# Minibinder mutations against a Bacillota acyl-CoA hydrolase

The target is an acyl-CoA hydrolase from Bacillota, or possibly one domain of it. The site combines an exposed strand edge, a neighboring helix and nearby loops.

Target sequence: MTFRKPSKNYETKMRIRMSSKDVFYGGGVVNGSRSIRLMGDVAERLMIMTEGNEGKCIEYEMIRLYNPIFAGDYLEMVGRIIGEDGSKKKIQCRTFKIATNPKIENQPSAIDVLEEPILCTEFIGTYDSVQ

Starting 93-residue minibinder: DPVITIDPGGVFVEVKIEDGNLTVRIRFDDFDDIAKLIIDFNRSDDGDSDQSIYIVVYFRDGDVLRFHITYDDDKLTLTVYDDDGKIFIKEVD

Computed backbone of the complex, before any changes:
């Protein structure tokens, strides 16, 4: 497969807060599959926008975990098409933590907006609109 | 940098450590054989740099492959299971 740069910048974003219901065991850590699924939704949205169907991911060139995600974190998933080859799109999805609960005693609703977003998870996948 | 590759059942998986990060690559020989892919990962929050990834591939014919990847104490381990049990294990320091 030989991917070319996209002719237009295709990008879409999703924001979501991690609640206590998203917690996997111990320490308030959210299950990592949660962020992969959400980034998959972003990638499928890009495929719908450009190809008219959600397509299927036929390859992950990279899947990487950088930082854990906790209950109370506010996340932004960003998807970009970074390459095109006919019916195939190379899509980069990244999950950033943009705000978090600072865990201050007597302030359970406190929110700390991060000066710089923290990269938590990333994948680069090839999505194909042809079945 | 440590690298492990395997290609069971037409599912190519490469795991490696790249700049201190656990990185996984997955490619399917025949995408039409795949019904579902689940990727789950955790990172310890107890001050260690331990990382783990669990991958489950469901095939349309009902077969299942499971990949368990850990990076712990500078050891990269990949373990693969099919429906009958463990079919592969490799550890790289």
């Amino acid at each position: 497969m030989t991917f070319r740069k996209p002719s237009k910048n295709y990008e879409t974003k999703m924001r979501i807060r991690m609640s206590s219901k998203d917690v996997f065991y111990g320490g308030g850590v959210v299950n990592g599959s949660r962020s992969i699924r959400l980034m998959g939704d972003v990638a499928e949205r890009l495929m719908i926008m450009t190809e008219g169907n959600e397509g299927k991911c036929i390859e992950y060139e990279m899947i990487r975990l950088y930082n854990p995600i906790f209950a109370g974190d506010y996340l932004e998933m960003v998807g970009r098409i970074i390459g095109e080859d006919g019916s195939k799109k190379k899509i980069q999805c990244r999950t950033f933590k943009i705000a978090t609960n600072p865990k201050i005693e007597n302030q359970p609703s406190a929110i700390d907006v991060l000066e710089e977003p923290i990269l938590c998870t990333e994948f680069i996948g090839t999505y194909d609109s042809v079945q | 940098d440590p690298v492990i590759t395997i290609d069971p059942g037409g599912v190519f998986v490469e795991v490696k450590i790249e700049d201190g990060n656990l990185t996984v690559r997955i490619r399917f020989d025949d995408f039409d054989d795949i019904a579902k892919l689940i990727i789950d990962f955790n990172r310890s929050d107890d001050g260690d740099s331990d990382q783990s990834i669990y991958i489950v591939v469901y095939f349309r014919d009902g077969d299942v492959l499971r990949f368990h990847i850990t990076y712990d104490d500078d050891k990269l381990t990949l373990t693969v299971y099919d429906d009958d049990g463990k079919i592969f294990i490799k550890e790289v320091d």

Binder strand 3 pairs with the target strand around Tyr60 and Ile63, while strand 4 lies against the helix carrying target Ser33 and Ile36. All structures and outcomes come from a prediction model's scoring of the interface, with nothing measured in a lab.

## Thr23Asp/Phe31Ile

Thr23Asp/Phe31Ile ranks level with the starting design, which remains the current lead. On strand 3, Asp23 turns a hydrogen bond with target Arg64 into a salt bridge but gives up contact with target Met62. The smaller loop residue Ile31 keeps target Lys56 and Ile58 but loses Cys57. Gains and losses may cancel.

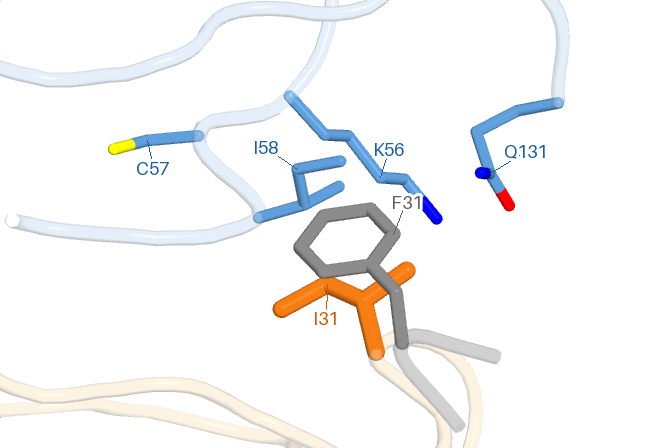
Phe31Ile beside target Lys56, Cys57 and Ile58, with the old side chain gray, the new one orange and target residues blue. Dashes in these pictures mark polar contacts in a single prediction; the discussion ignores those that don't recur across predictions.

## Leu22Tyr/Phe41Ile

Leu22Tyr/Phe41Ile ranks worse, and the model cannot place it reliably. Leu22 on strand 3 only grazes the target, whereas Phe41 on strand 4 nestles among target Gly32, Ile36, Leu65 and Thr121. A short, branched isoleucine may fill that space poorly, or tyrosine may crowd the strand pairing.

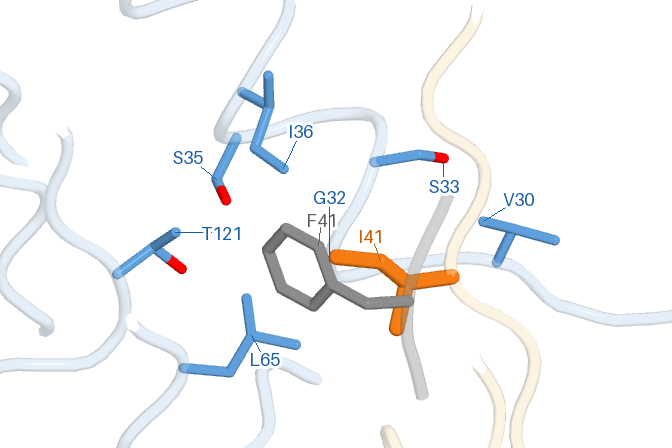
Phe41Ile among target Gly32, Ile36, Leu65 and Thr121.

## Phe28Leu/Ile39Val

Predicted affinity falls with Phe28Leu/Ile39Val, and the pose becomes uncertain. In the current lead, Phe28 on strand 3 rests against target Ile58, and Ile39 on strand 4 against target Ile36. Both replacements are smaller, so lost hydrophobic contact is a plausible cause.

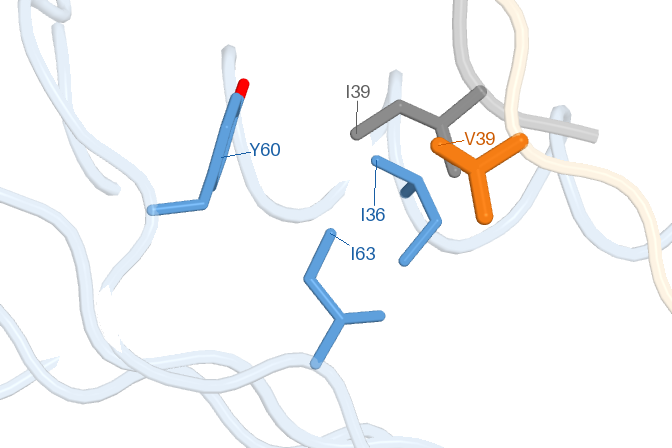
Ile39Val near target Ile36, Tyr60 and Ile63.

## Glu18Phe/Lys36Asp

Glu18Phe/Lys36Asp comes out ahead in the prediction and becomes the current lead. On strand 2, a salt bridge to target Arg64 gives way to a ring lying against that arginine. Binder position 36, on strand 4, has no stable contact before or after, though a negative charge could suit nearby target Arg37. Neither mutation can be credited alone.

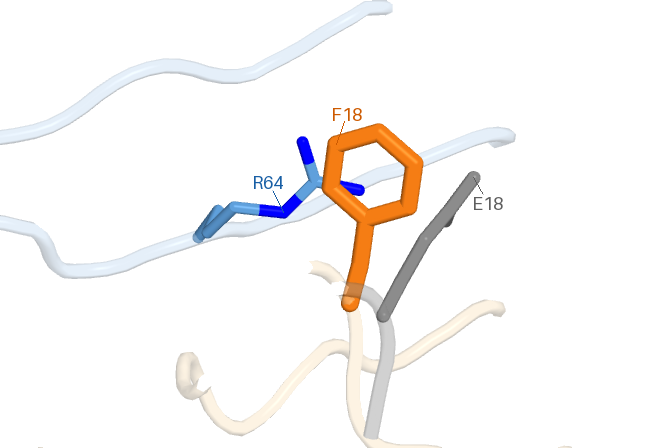
Glu18Phe beside target Arg64.

## Leu37His/Phe41Met

Leu37His/Phe41Met ranks far better, and both strand 4 mutations are carried forward. His37 keeps leucine's contact with target Tyr60 and adds a hydrogen bond to it. Flexible Met41 retains target Ile36, Ile63 and Leu65, trading Gly32 for Arg64. Binder Phe28 also gains backbone pairing with target Ile58, suggesting that the strands settle together more fully.

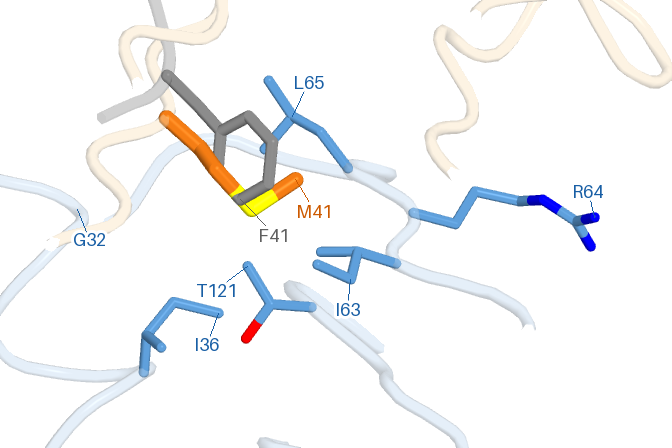
Phe41Met among target Gly32, Ile36, Ile63, Arg64 and Leu65.

## Thr23Ser/Ile39Tyr

By the score, Thr23Ser/Ile39Tyr is far inferior. Ser23 preserves the hydrogen bond to target Arg64, and Tyr39 adds target Ile63 to its contacts with Ile36 and Tyr60. However, binder Ile26 loses target Ile63 and binder Phe28 loses target Tyr60. The bulky ring may be displacing strand 3.

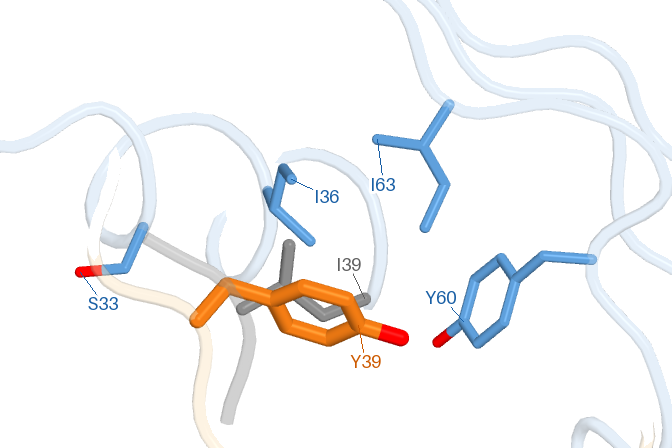
Ile39Tyr near target Ile36, Tyr60 and Ile63.

## Ile26Val/Arg27Glu/Ile38Leu/Asp45Leu

Ile26Val/Arg27Glu/Ile38Leu/Asp45Leu is predicted to be very harmful, leaving no dependable pose. On strand 3, valine shortens a side chain that meets target Tyr60 and Ile63, and Glu27 puts a like charge beside target Glu59. Either could hurt. Ile38 on strand 4 has little contact to lose, while loop residue Asp45 lies against target Pro68 and Phe70.

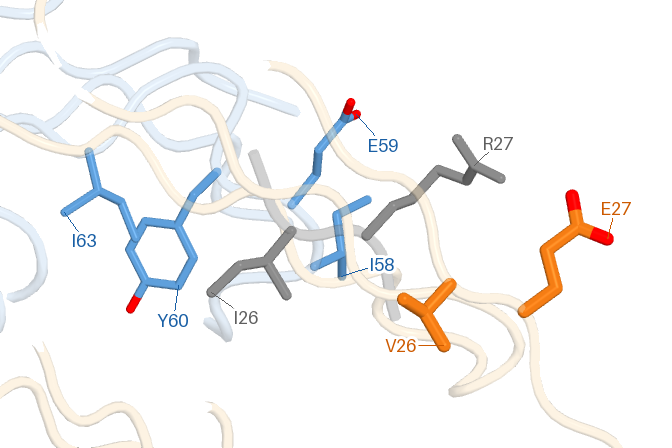
Ile26Val and Arg27Glu near target Glu59, Tyr60 and Ile63, with the variant laid onto the earlier design's pose.

## Asp32Glu/Gln51Asn

With Asp32Glu/Gln51Asn, predicted affinity rises, making this candidate the current lead. The binder's loop position 32 loses a faint contact with target Gln131, and position 51 on strand 5 still only brushes target Leu65, which explains little. Elsewhere, binder Ile39 reaches target Ile63, Ile53 reaches target Leu65, and Asp40 trades hydrogen bonds for a salt bridge with target Arg37.

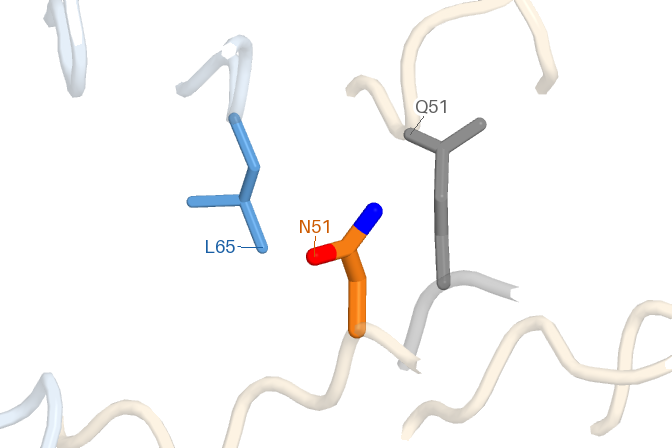
Gln51Asn near target Leu65.

## Val24Tyr/Asp45Met

Val24Tyr/Asp45Met falls far behind in the prediction, with its placement unresolved. Val24 on strand 3 pairs through its backbone with target Ile63, where a large aromatic ring may not fit. Loop residue Asp45 only skims target Gly27, but its replacement could also contribute.

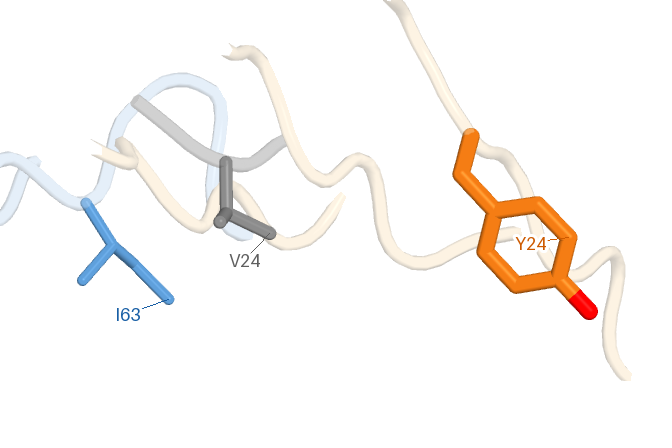
Val24Tyr beside target Ile63, with the variant laid onto the earlier design's pose.

## Ile26Gly/Arg43Leu

Ile26Gly/Arg43Leu ranks far worse and yields no trustworthy complex. Glycine removes the side chain that meets target Tyr60 and Ile63, and probably loosens strand 3 where it pairs with Tyr60. In the binder's loop, leucine cannot reproduce Arg43's hydrogen bond to the backbone of target Asn67.

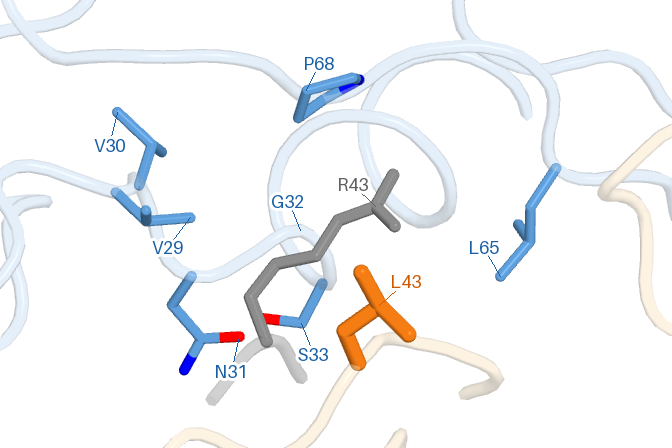
Arg43Leu near target Leu65 and Pro68, with the variant laid onto the earlier design's pose.

## Val24Leu/Met41Pro

Predicted affinity drops steeply for Val24Leu/Met41Pro, whose binding mode is unclear. Leucine enlarges the side chain facing target Ile63. In the current lead, Met41 makes backbone hydrogen bonds with target Gly32 and Ser33 and contacts target Ile36 and Leu65. Proline lacks an amide hydrogen and disrupts strands, making it the likelier cause.

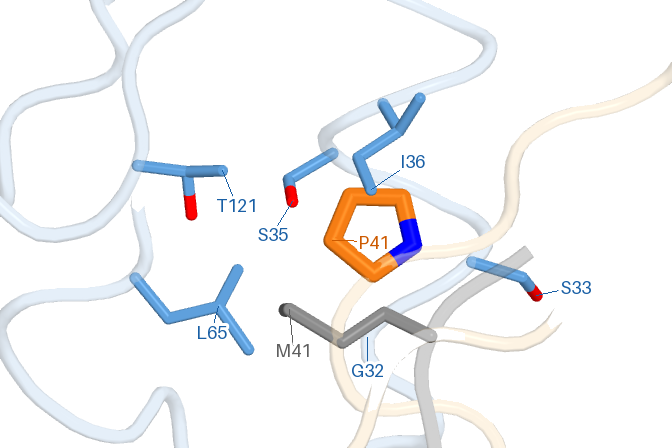
Met41Pro near target Gly32, Ser33, Ile36 and Leu65, with the variant laid onto the earlier design's pose.

## Asn21Pro/Asp40Met

The score rates Asn21Pro/Asp40Met far inferior, and the model settles on no clear pose. Asn21 lies against target Arg64 and Tyr66, and proline there may distort strand 3. On strand 4, methionine cannot form Asp40's salt bridge with target Arg37 and brings a nonpolar chain to target Ser33.

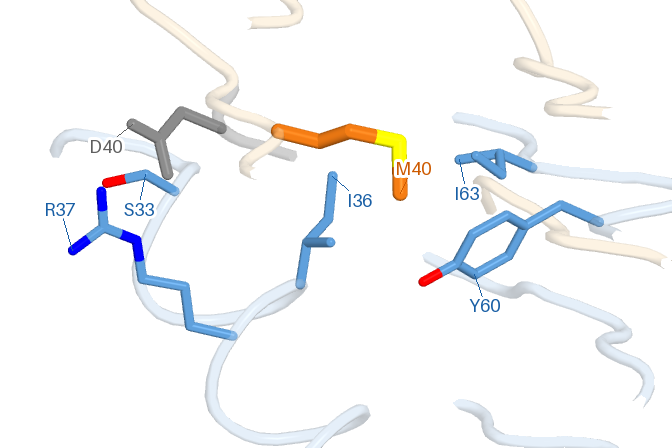
Asp40Met near target Ser33 and Arg37, with the variant laid onto the earlier design's pose.

## Asn21Leu/Val24Leu/Phe31Ala/Ile38Val

Asn21Leu/Val24Leu/Phe31Ala/Ile38Val ranks better and takes over as the current lead. Leu24 keeps its backbone pairing with target Ile63 and adds side-chain contact, strengthening the suspicion against Pro41 earlier. Leu21 retains target Tyr66 but not Arg64, Ala31 still meets target Lys56 and Ile58, and Val38 stays peripheral. Binder Asp40 exchanges its salt bridge for a hydrogen bond to target Asn31. The gain cannot be assigned to one mutation.

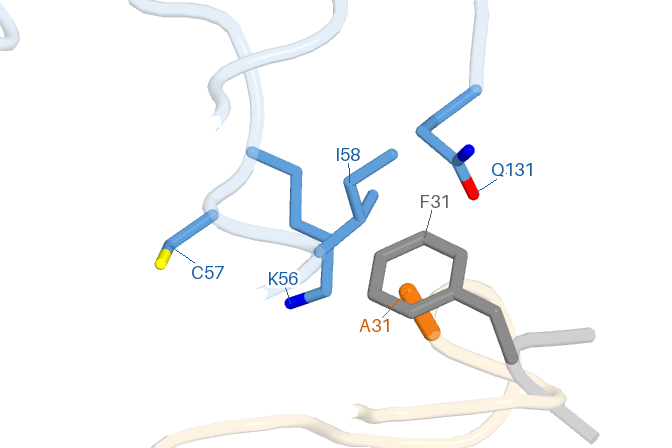
Phe31Ala near target Lys56, Ile58 and Gln131.

## Phe18Glu/Asp84Asn

Phe18Glu/Asp84Asn is predicted to be harmless but no improvement, and is not kept. Glu18 restores the salt bridge to target Arg64, while the binder's loop position 84 stays out of contact. The arginine appears to accept either a ring or an acid.

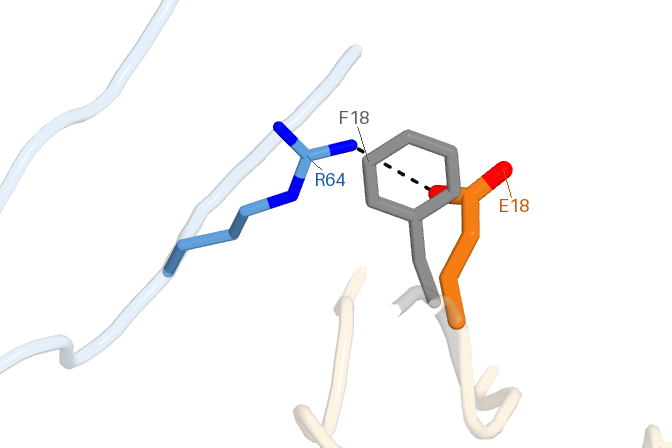
Phe18Glu beside target Arg64.

## Asp48Ser/Asp63Glu

Asp48Ser/Asp63Glu leaves predicted affinity about unchanged, so the current lead stands. Neither binder position, 48 in a loop or 63 on strand 6, holds a lasting target contact before or after, which probably explains the tolerance.

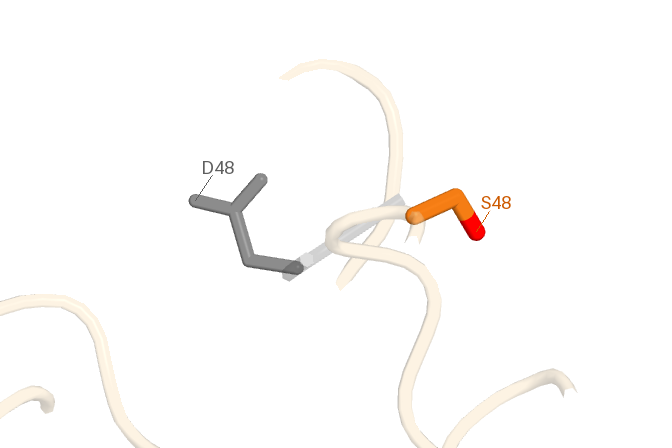
Asp48Ser, with the old binder laid onto the new pose and no target residue close enough to draw.

## Lys16Tyr/Phe18Glu/His37Gln/Arg43Lys

Lys16Tyr/Phe18Glu/His37Gln/Arg43Lys comes out far behind in the prediction. Position 16 on strand 2 stays out of contact, and Glu18, again bridging to target Arg64, was tolerated before. Suspicion therefore falls on Gln37, which abandons target Tyr60 for the backbone of Cys57, and Lys43, which touches target Leu65 and Tyr66 but loses the hydrogen bond to Tyr66's backbone. Binder Asp40 also loses its bonds to target Gly32 and Ser33.

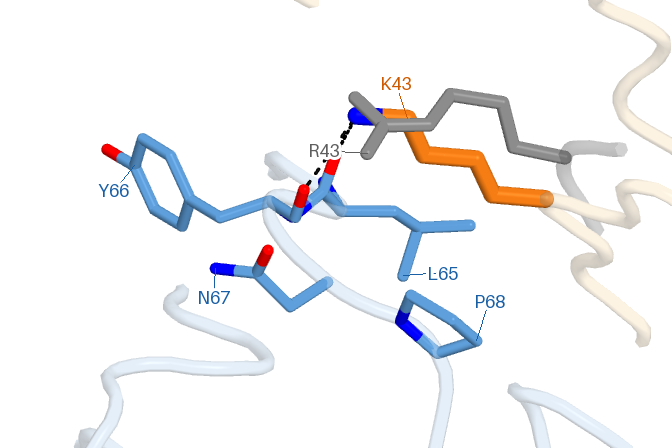
Arg43Lys near target Leu65, Tyr66, Asn67 and Pro68.

## Overall best design

The best design combines Glu18Phe/Lys36Asp, Leu37His/Phe41Met, Asp32Glu/Gln51Asn and Asn21Leu/Val24Leu/Phe31Ala/Ile38Val. It ranks far better than the start, and its predicted interface is confident.

Final sequence: DPVITIDPGGVFVEVKIFDGLLTLRIRFDDAEDIADHVIDMNRSDDGDSDNSIYIVVYFRDGDVLRFHITYDDDKLTLTVYDDDGKIFIKEVD

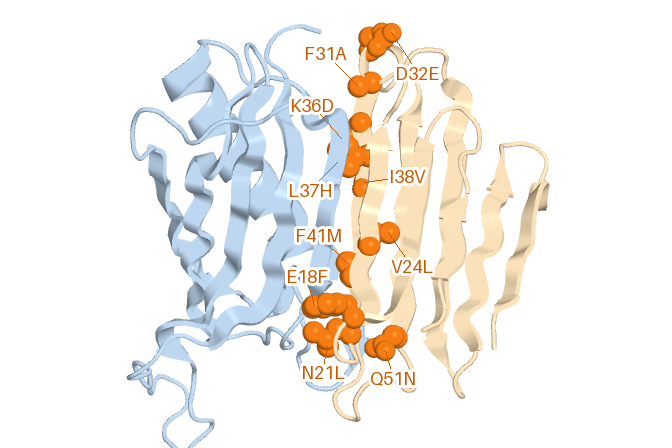
The whole final complex, target pale blue and binder pale orange, with side chains that differ from the start as orange spheres.

## What the target wants from a binder

The predictions favor an intact strand whose positions 24, 26 and 28 pair with target Ile63, Tyr60 and Ile58 and carry hydrophobic side chains: leucine, isoleucine and phenylalanine in the best design. On strand 4, they favor histidine at 37 to bond with target Tyr60, with isoleucine at 39 and methionine at 41 against target Ile36 and Ile63.

Around this core, the favored binder residues are Asp40 at the start of the target helix, Arg43 reaching the backbone near target Tyr66, and Arg25 and Arg27 beside target Glu59. Binder positions 18 and 31 appear more permissive.

The predictions argue against proline or glycine in the contacting strands, tyrosine at 24 or 39, smaller side chains at 26, 28 or 39, and an acid facing target Glu59. Because mutations always came in groups, each single-position preference remains an inference.